# Interface swaps in a minibinder against an Lrp/AsnC family regulator

The target was an Lrp/AsnC family transcriptional regulator from Rhodobacterales.

Target sequence: MPHTLDRIDAAILRVLQKDASLSQRDVAERVGLSQNACWRRIVRLKEAGIITGQTLRLDHDKIGLGLTVFVMLRTRDHSPEWLKTFRTTVLGIENIIDVFRIAGDYDYMLKIVAENMNDFDHIYQRLIAGAALETVTSCIAMEAIADRRDLPV

Starting binder sequence: GPVIYKLKISLEVNGGIEEVIQQDIKEFPERGDLLTFILGLLEKMKASIEKDEDYNFSYVMESGGNKEDVVIKAINKEDPSISIIITLHAKRIN

All structures and binding outcomes here were predicted by computer, and none was measured.

## E30T/L35I

In the starting binder, the first parent, loop residue E30 hydrogen-bonded to target N118 and H122 and lay near the like-charged D121. L35, in the binder's first helix, rested against target M117. With E30T/L35I installed, the binder was predicted to prove far inferior, and the parent was kept.

No reliable bound structure emerged. Isoleucine branches close to the backbone and may have fitted the helix poorly, but either swap could have been responsible.

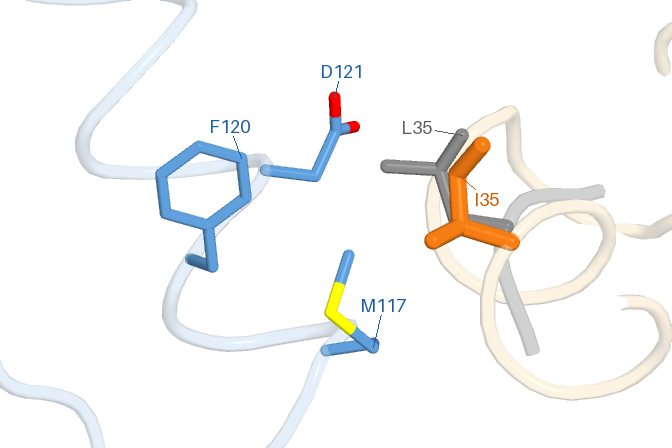
L35I beside target M117, F120 and D121, with the old side chain gray, the new one orange and target residues blue. Throughout, dashed lines are the polar contacts of just the one model drawn; the text goes by what most predictions agree on, which may be fewer bonds.

## Y59F/M61Y

On the binder's third strand, Y59 touched target M117 and I140 and formed a backbone hydrogen bond with I140, while M61 paired with the backbone of target S138. Given Y59F/M61Y, the binder was judged likely to bind far worse, and both swaps were dropped.

The mutant could not be placed with confidence. Neither swap removed a backbone bonding group, so the lost hydroxyl at 59 or the rigid ring at 61 may have disturbed the pairing indirectly.

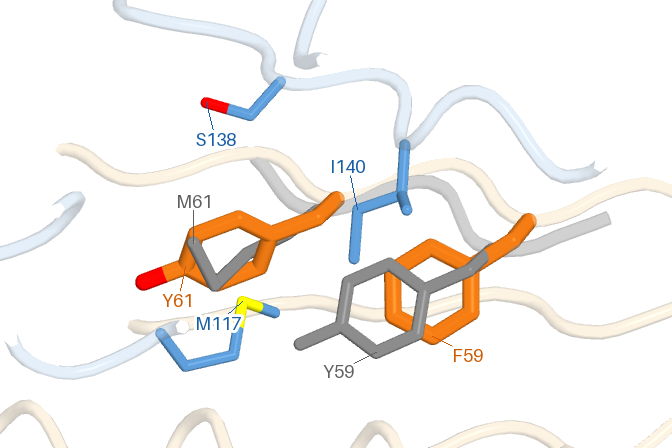
Y59F/M61Y with target M117, S138 and I140.

## V60M/E62Q

Along the same binder strand, V60 lay against target C139 and E62 against target T135. V60M/E62Q left the predicted hold far looser than that of the parent, which stayed.

The modelled complex was too uncertain to reveal new contacts. Valine favors strands, so exchanging it for flexible methionine may have been costly, as may removing the charge at 62.

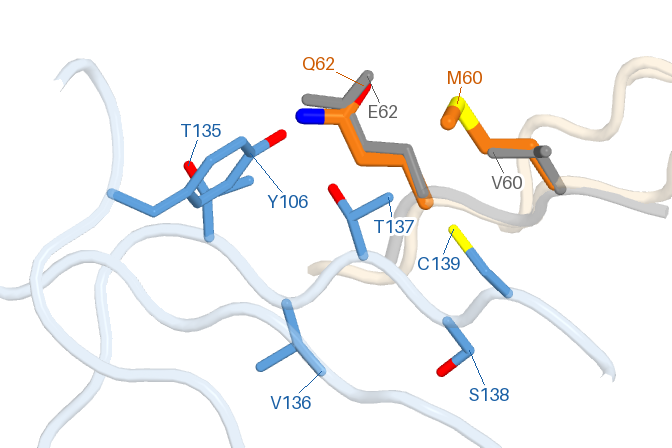
V60M/E62Q with target Y106 and the stretch from T135 to C139.

## L35K/V60I

Binder L35 and V60 made nonpolar contacts with target M117 and C139, respectively. Given L35K/V60I, the model expected greatly diminished binding, and the mutant was discarded.

No trustworthy binding arrangement was found. Burying lysine's charge beside a methionine was a plausible cause, though the extra bulk at 60 was not tested separately.

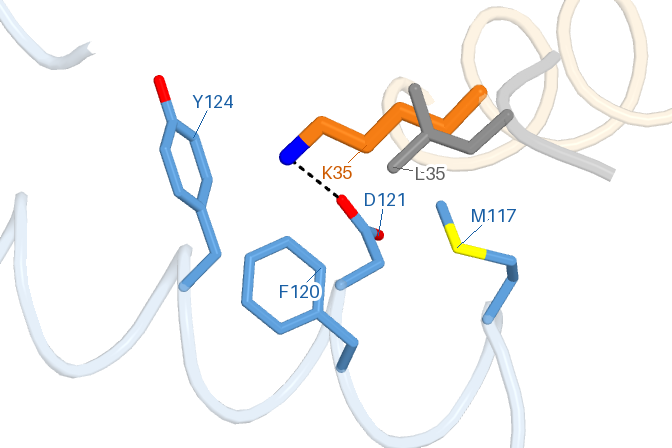
L35K among target M117, F120, D121 and Y124.

## Y59L

This mutant changed only binder Y59, the strand residue touching target M117 and I140. Compared with the parent, Y59L was predicted to enhance affinity, and the mutant became the new parent.

L59 kept both the backbone bond and the packing with target I140, but no longer reached M117. The gain belonged to this swap alone, suggesting that a compact aliphatic side chain fitted beside I140 better than a broad aromatic ring.

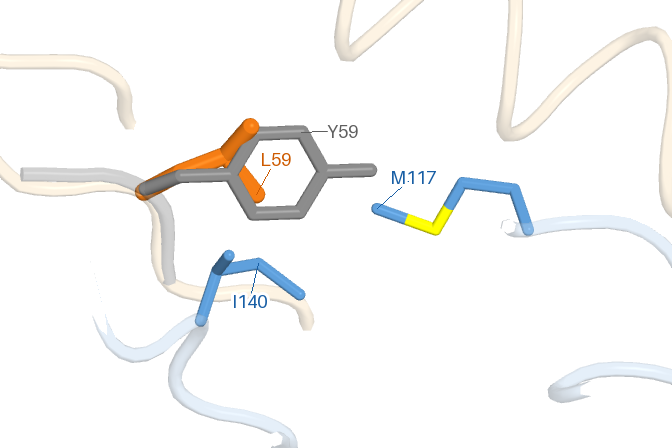
Y59L next to target M117 and I140.

## F57M/L59K

Binder F57, also on the third strand, only grazed target M142, while L59 sat against target I140. With F57M/L59K installed, the model rated the binder far inferior, so the Y59L parent remained.

There was no dependable complex to inspect. A charged lysine probably suited the hydrophobic surface of I140 poorly, and losing the ring at 57 may have added to the damage.

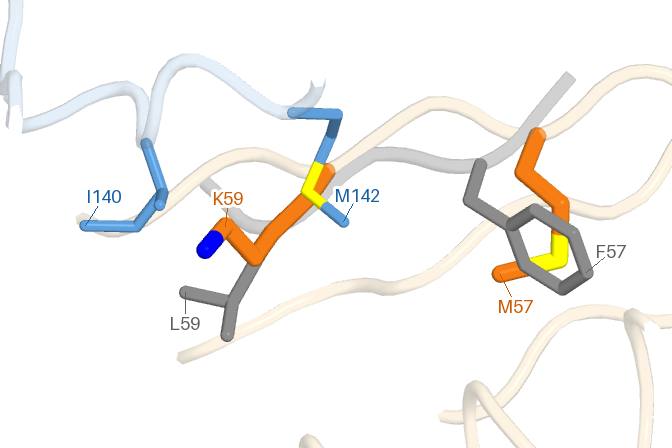
F57M/L59K laid onto the earlier design's pose, with target I140 and M142.

## N56D/G64R

These swaps lay toward opposite ends of the binder's third strand. N56 had no lasting contact with the target, and G64 just brushed target Y124. The binder given N56D/G64R was predicted to bind better, and both swaps joined Y59L in the parent.

R64 formed a hydrogen bond to target T135, whereas D56 still made no steady contact. A side chain reaching T135 offered the simplest explanation, but an indirect contribution from D56 could not be excluded.

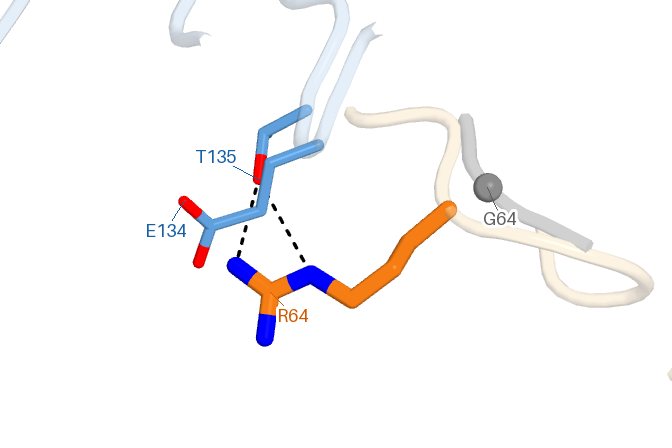
G64R beside target E134 and T135.

## E30D/S58D

In this parent, binder E30 hydrogen-bonded to target H122 and sat near the acidic D121, and binder strand residue S58 skimmed target M142. E30D/S58D left the modelled hold looser and was not carried forward.

The shorter D30 lost the hydrogen bond while keeping its negative charge near D121, and D58 still made only glancing contact. Retaining a repulsion without the compensating bond may explain the decline, though the added charge at 58 could also have mattered.

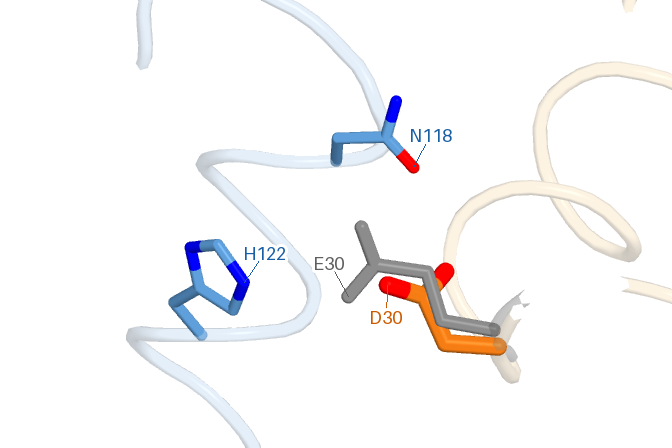
E30D with target N118 and H122.

## R31M/L59M

R31, in the binder's first helix, formed a salt bridge with target D121 and leaned on both D121 and Y124. Binder L59 contacted target I140. Given R31M/L59M, the model expected sharply diminished binding, and the parent stood.

The mutant's position on the target was unresolved. Methionine can mimic arginine's nonpolar stem but cannot form a salt bridge, which made R31M the likelier culprit.

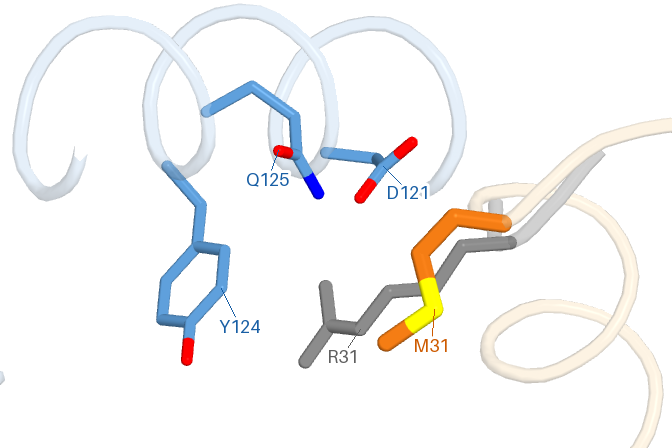
R31M near target D121, Y124 and Q125.

## L59R/R64E

On the binder strand, L59 packed against target I140 and R64 hydrogen-bonded to target T135. Relative to the parent, L59R/R64E was predicted to reduce affinity greatly, and neither swap was kept.

No convincing complex was obtained. Like lysine earlier, arginine at 59 would have brought charge to a nonpolar patch. The charge reversal at 64 was another possible cause that this mutant alone could not exclude.

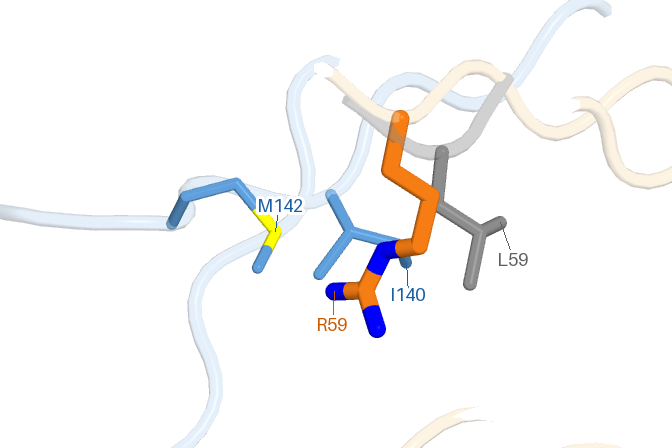
L59R laid onto the earlier design's pose, with target I140 and M142.

## M61S/S63F

Binder M61 met target S138 through both backbone pairing and packing. Binder S63 paired with the backbone of target V136 and nestled against Y124. With M61S/S63F installed, the binder was expected to be far inferior, and the parent was retained.

The model settled on no clear binding mode. Phenylalanine may have been too large for the space beside Y124, prying the strands apart, while serine at 61 would have offered little packing.

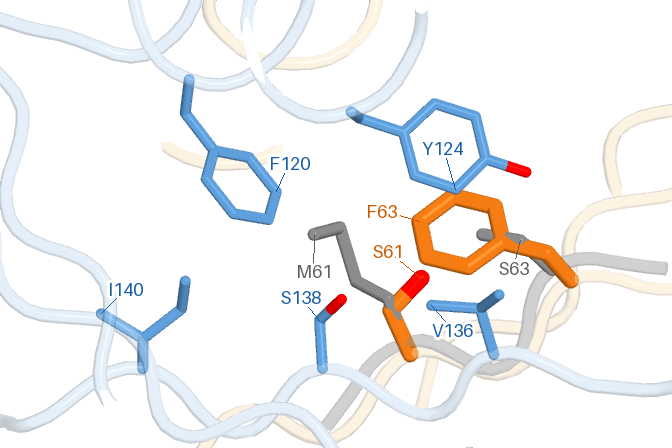
M61S/S63F laid onto the earlier design's pose, with target F120, Y124, V136, S138 and I140.

## E30S/L39Y

Binder E30 still bonded to target H122 at the price of lying near D121, and L39, in the binder's first helix, touched target M117. Given E30S/L39Y, the binder was predicted to bind better, and this mutant became the parent.

S30 made only faint contact with target N118, and Y39 stayed against M117. Relief of charge repulsion, a broader surface over the methionine, or both may have helped. The bond to H122 appeared dispensable.

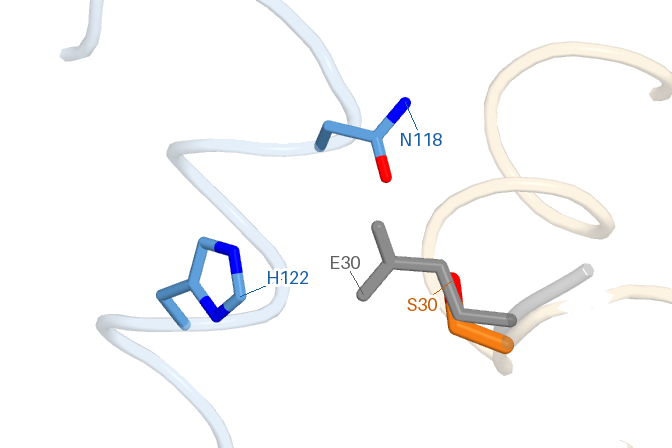
E30S beside target N118 and H122.

## Y39T/L59I

Binder Y39 and L59 lay against target M117 and I140, respectively. Y39T/L59I left the computed hold looser than the parent's and was set aside.

T39 and I59 kept those partners, and the backbone bond to I140 survived. Elsewhere, however, binder L35 lost contact with target D121, and binder L42 with target M142. One or both of the new β-branched residues may have shifted how the helix sat.

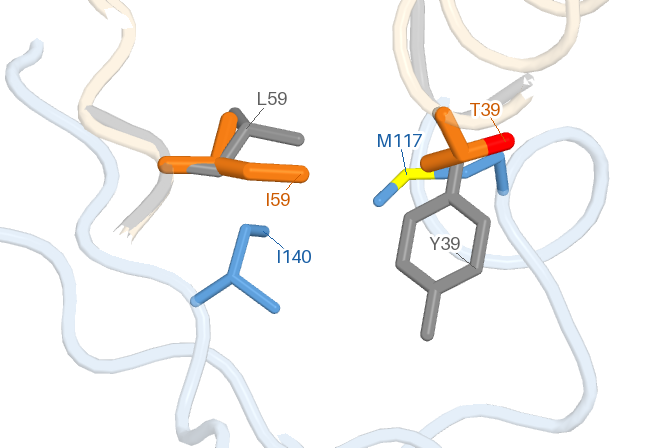
Y39T/L59I with target M117 and I140.

## L35K/M61N

Binder L35 rested on target M117 and D121, and binder M61 ran alongside target S138. Given L35K/M61N, the model expected much diminished binding, so the parent was unchanged.

No contacts could be assigned reliably. Both swaps put polar groups in place of greasy ones. L35K had now fared badly with two different partners, which pointed toward the lysine without isolating it.

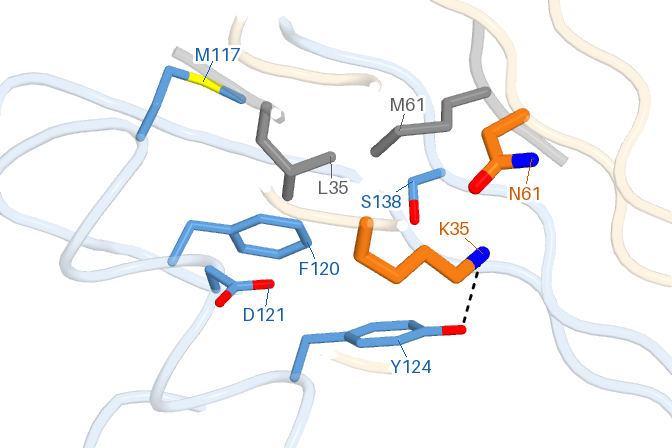
L35K/M61N among target M117, F120, D121, Y124 and S138.

## L35S/L42F

In the binder's first helix, L35 touched target M117 and D121, and L42 touched target M142. Compared with the parent, L35S/L42F was predicted to reduce affinity and was not adopted.

S35 still reached M117 but lost D121, F42 stayed on M142, and binder M61 gained a contact with target M117. Small, polar serine probably filled leucine's space poorly, although F42 may have shared the blame.

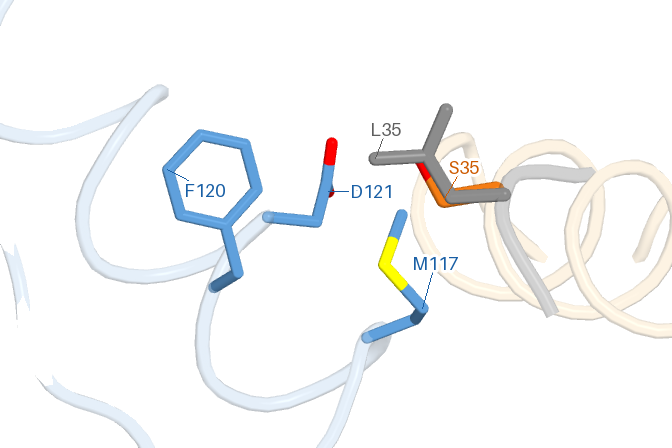
L35S near target M117, F120 and D121.

## L42Y/R64E

Binder L42 contacted target M142, and in this parent R64 lay against target T135. With L42Y/R64E installed, the binder was predicted to be roughly equivalent, and the parent stayed.

Y42 kept the M142 contact, E64 hydrogen-bonded to T135 despite the nearby negative charge of target E134, and binder M61 picked up target M117. Unless the swaps offset each other, reaching T135 mattered more than charge at 64. That also cast suspicion on L59R in the earlier L59R/R64E mutant.

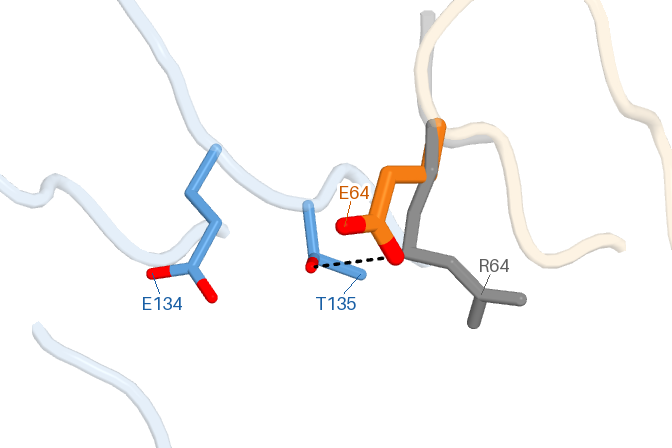
R64E beside target E134 and T135.

## R31E/D33E

Binder R31 held its salt bridge to target D121 and its contact with Y124, while D33, in the same binder helix, scarcely reached target N118. The binder given R31E/D33E was expected to bind far worse, and the swaps were rejected.

The prediction yielded no credible complex. Glutamate at 31 would have turned attraction to D121 into repulsion, a likelier cause than the conservative swap at 33.

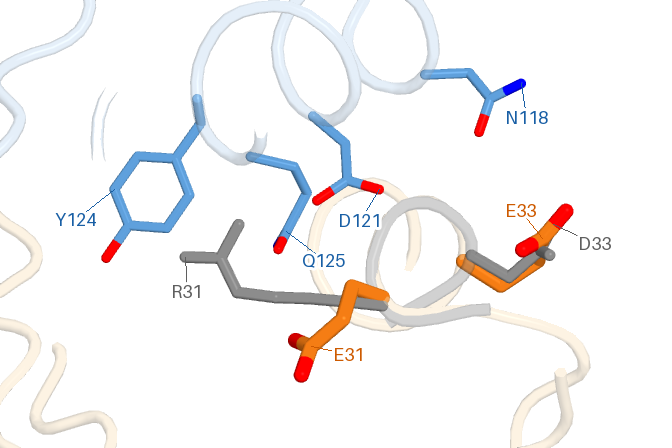
R31E/D33E with target N118, D121, Y124 and Q125.

## E30S/L39Y/N56D/Y59L/G64R

The last parent carried these five swaps. It was the best design in the series, with predicted binding far better than that of the start.

Final binder sequence: GPVIYKLKISLEVNGGIEEVIQQDIKEFPSRGDLLTFIYGLLEKMKASIEKDEDYDFSLVMESRGNKEDVVIKAINKEDPSISIIITLHAKRIN

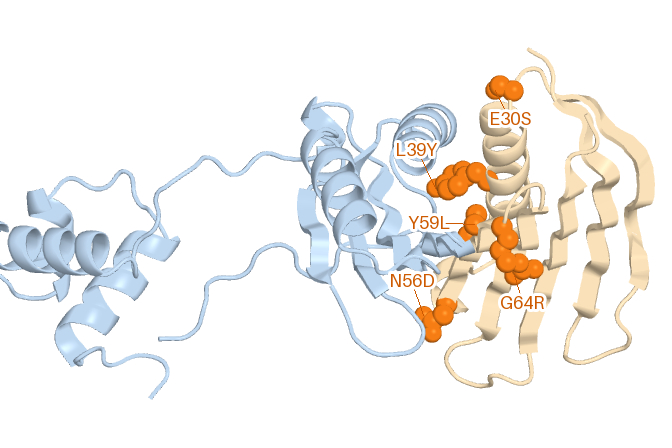
The whole final complex, with the target pale blue, the binder pale orange and side chains that differ from the start as orange spheres.

## What the target wanted from a binder

The predictions favored a binder strand whose backbone at 59, 61 and 63 paired with target I140, S138 and V136. Leucine at 59 had the clearest support, being the only swap tested alone. The best design also kept V60 against target C139, E62 against target T135, flexible M61 and small S63. At binder position 64, a side chain long enough to reach T135 seemed useful with either charge.

On the binder helix, the predictions favored R31 for its salt bridge to target D121, supported by hydrogen bonds from the G32 backbone to D121 and from T36 to target N118. Binder L35 and Y39 covered target M117, and a large side chain at 42 met target M142. In the preceding binder loop, neutral serine at 30 did well alongside Y39.

Although the evidence came from paired swaps, the predictions argued against charge at binder positions 35 and 59, loss of the positive charge at 31, small polar residues at 35 and 39, and aromatic bulk at 61 and 63.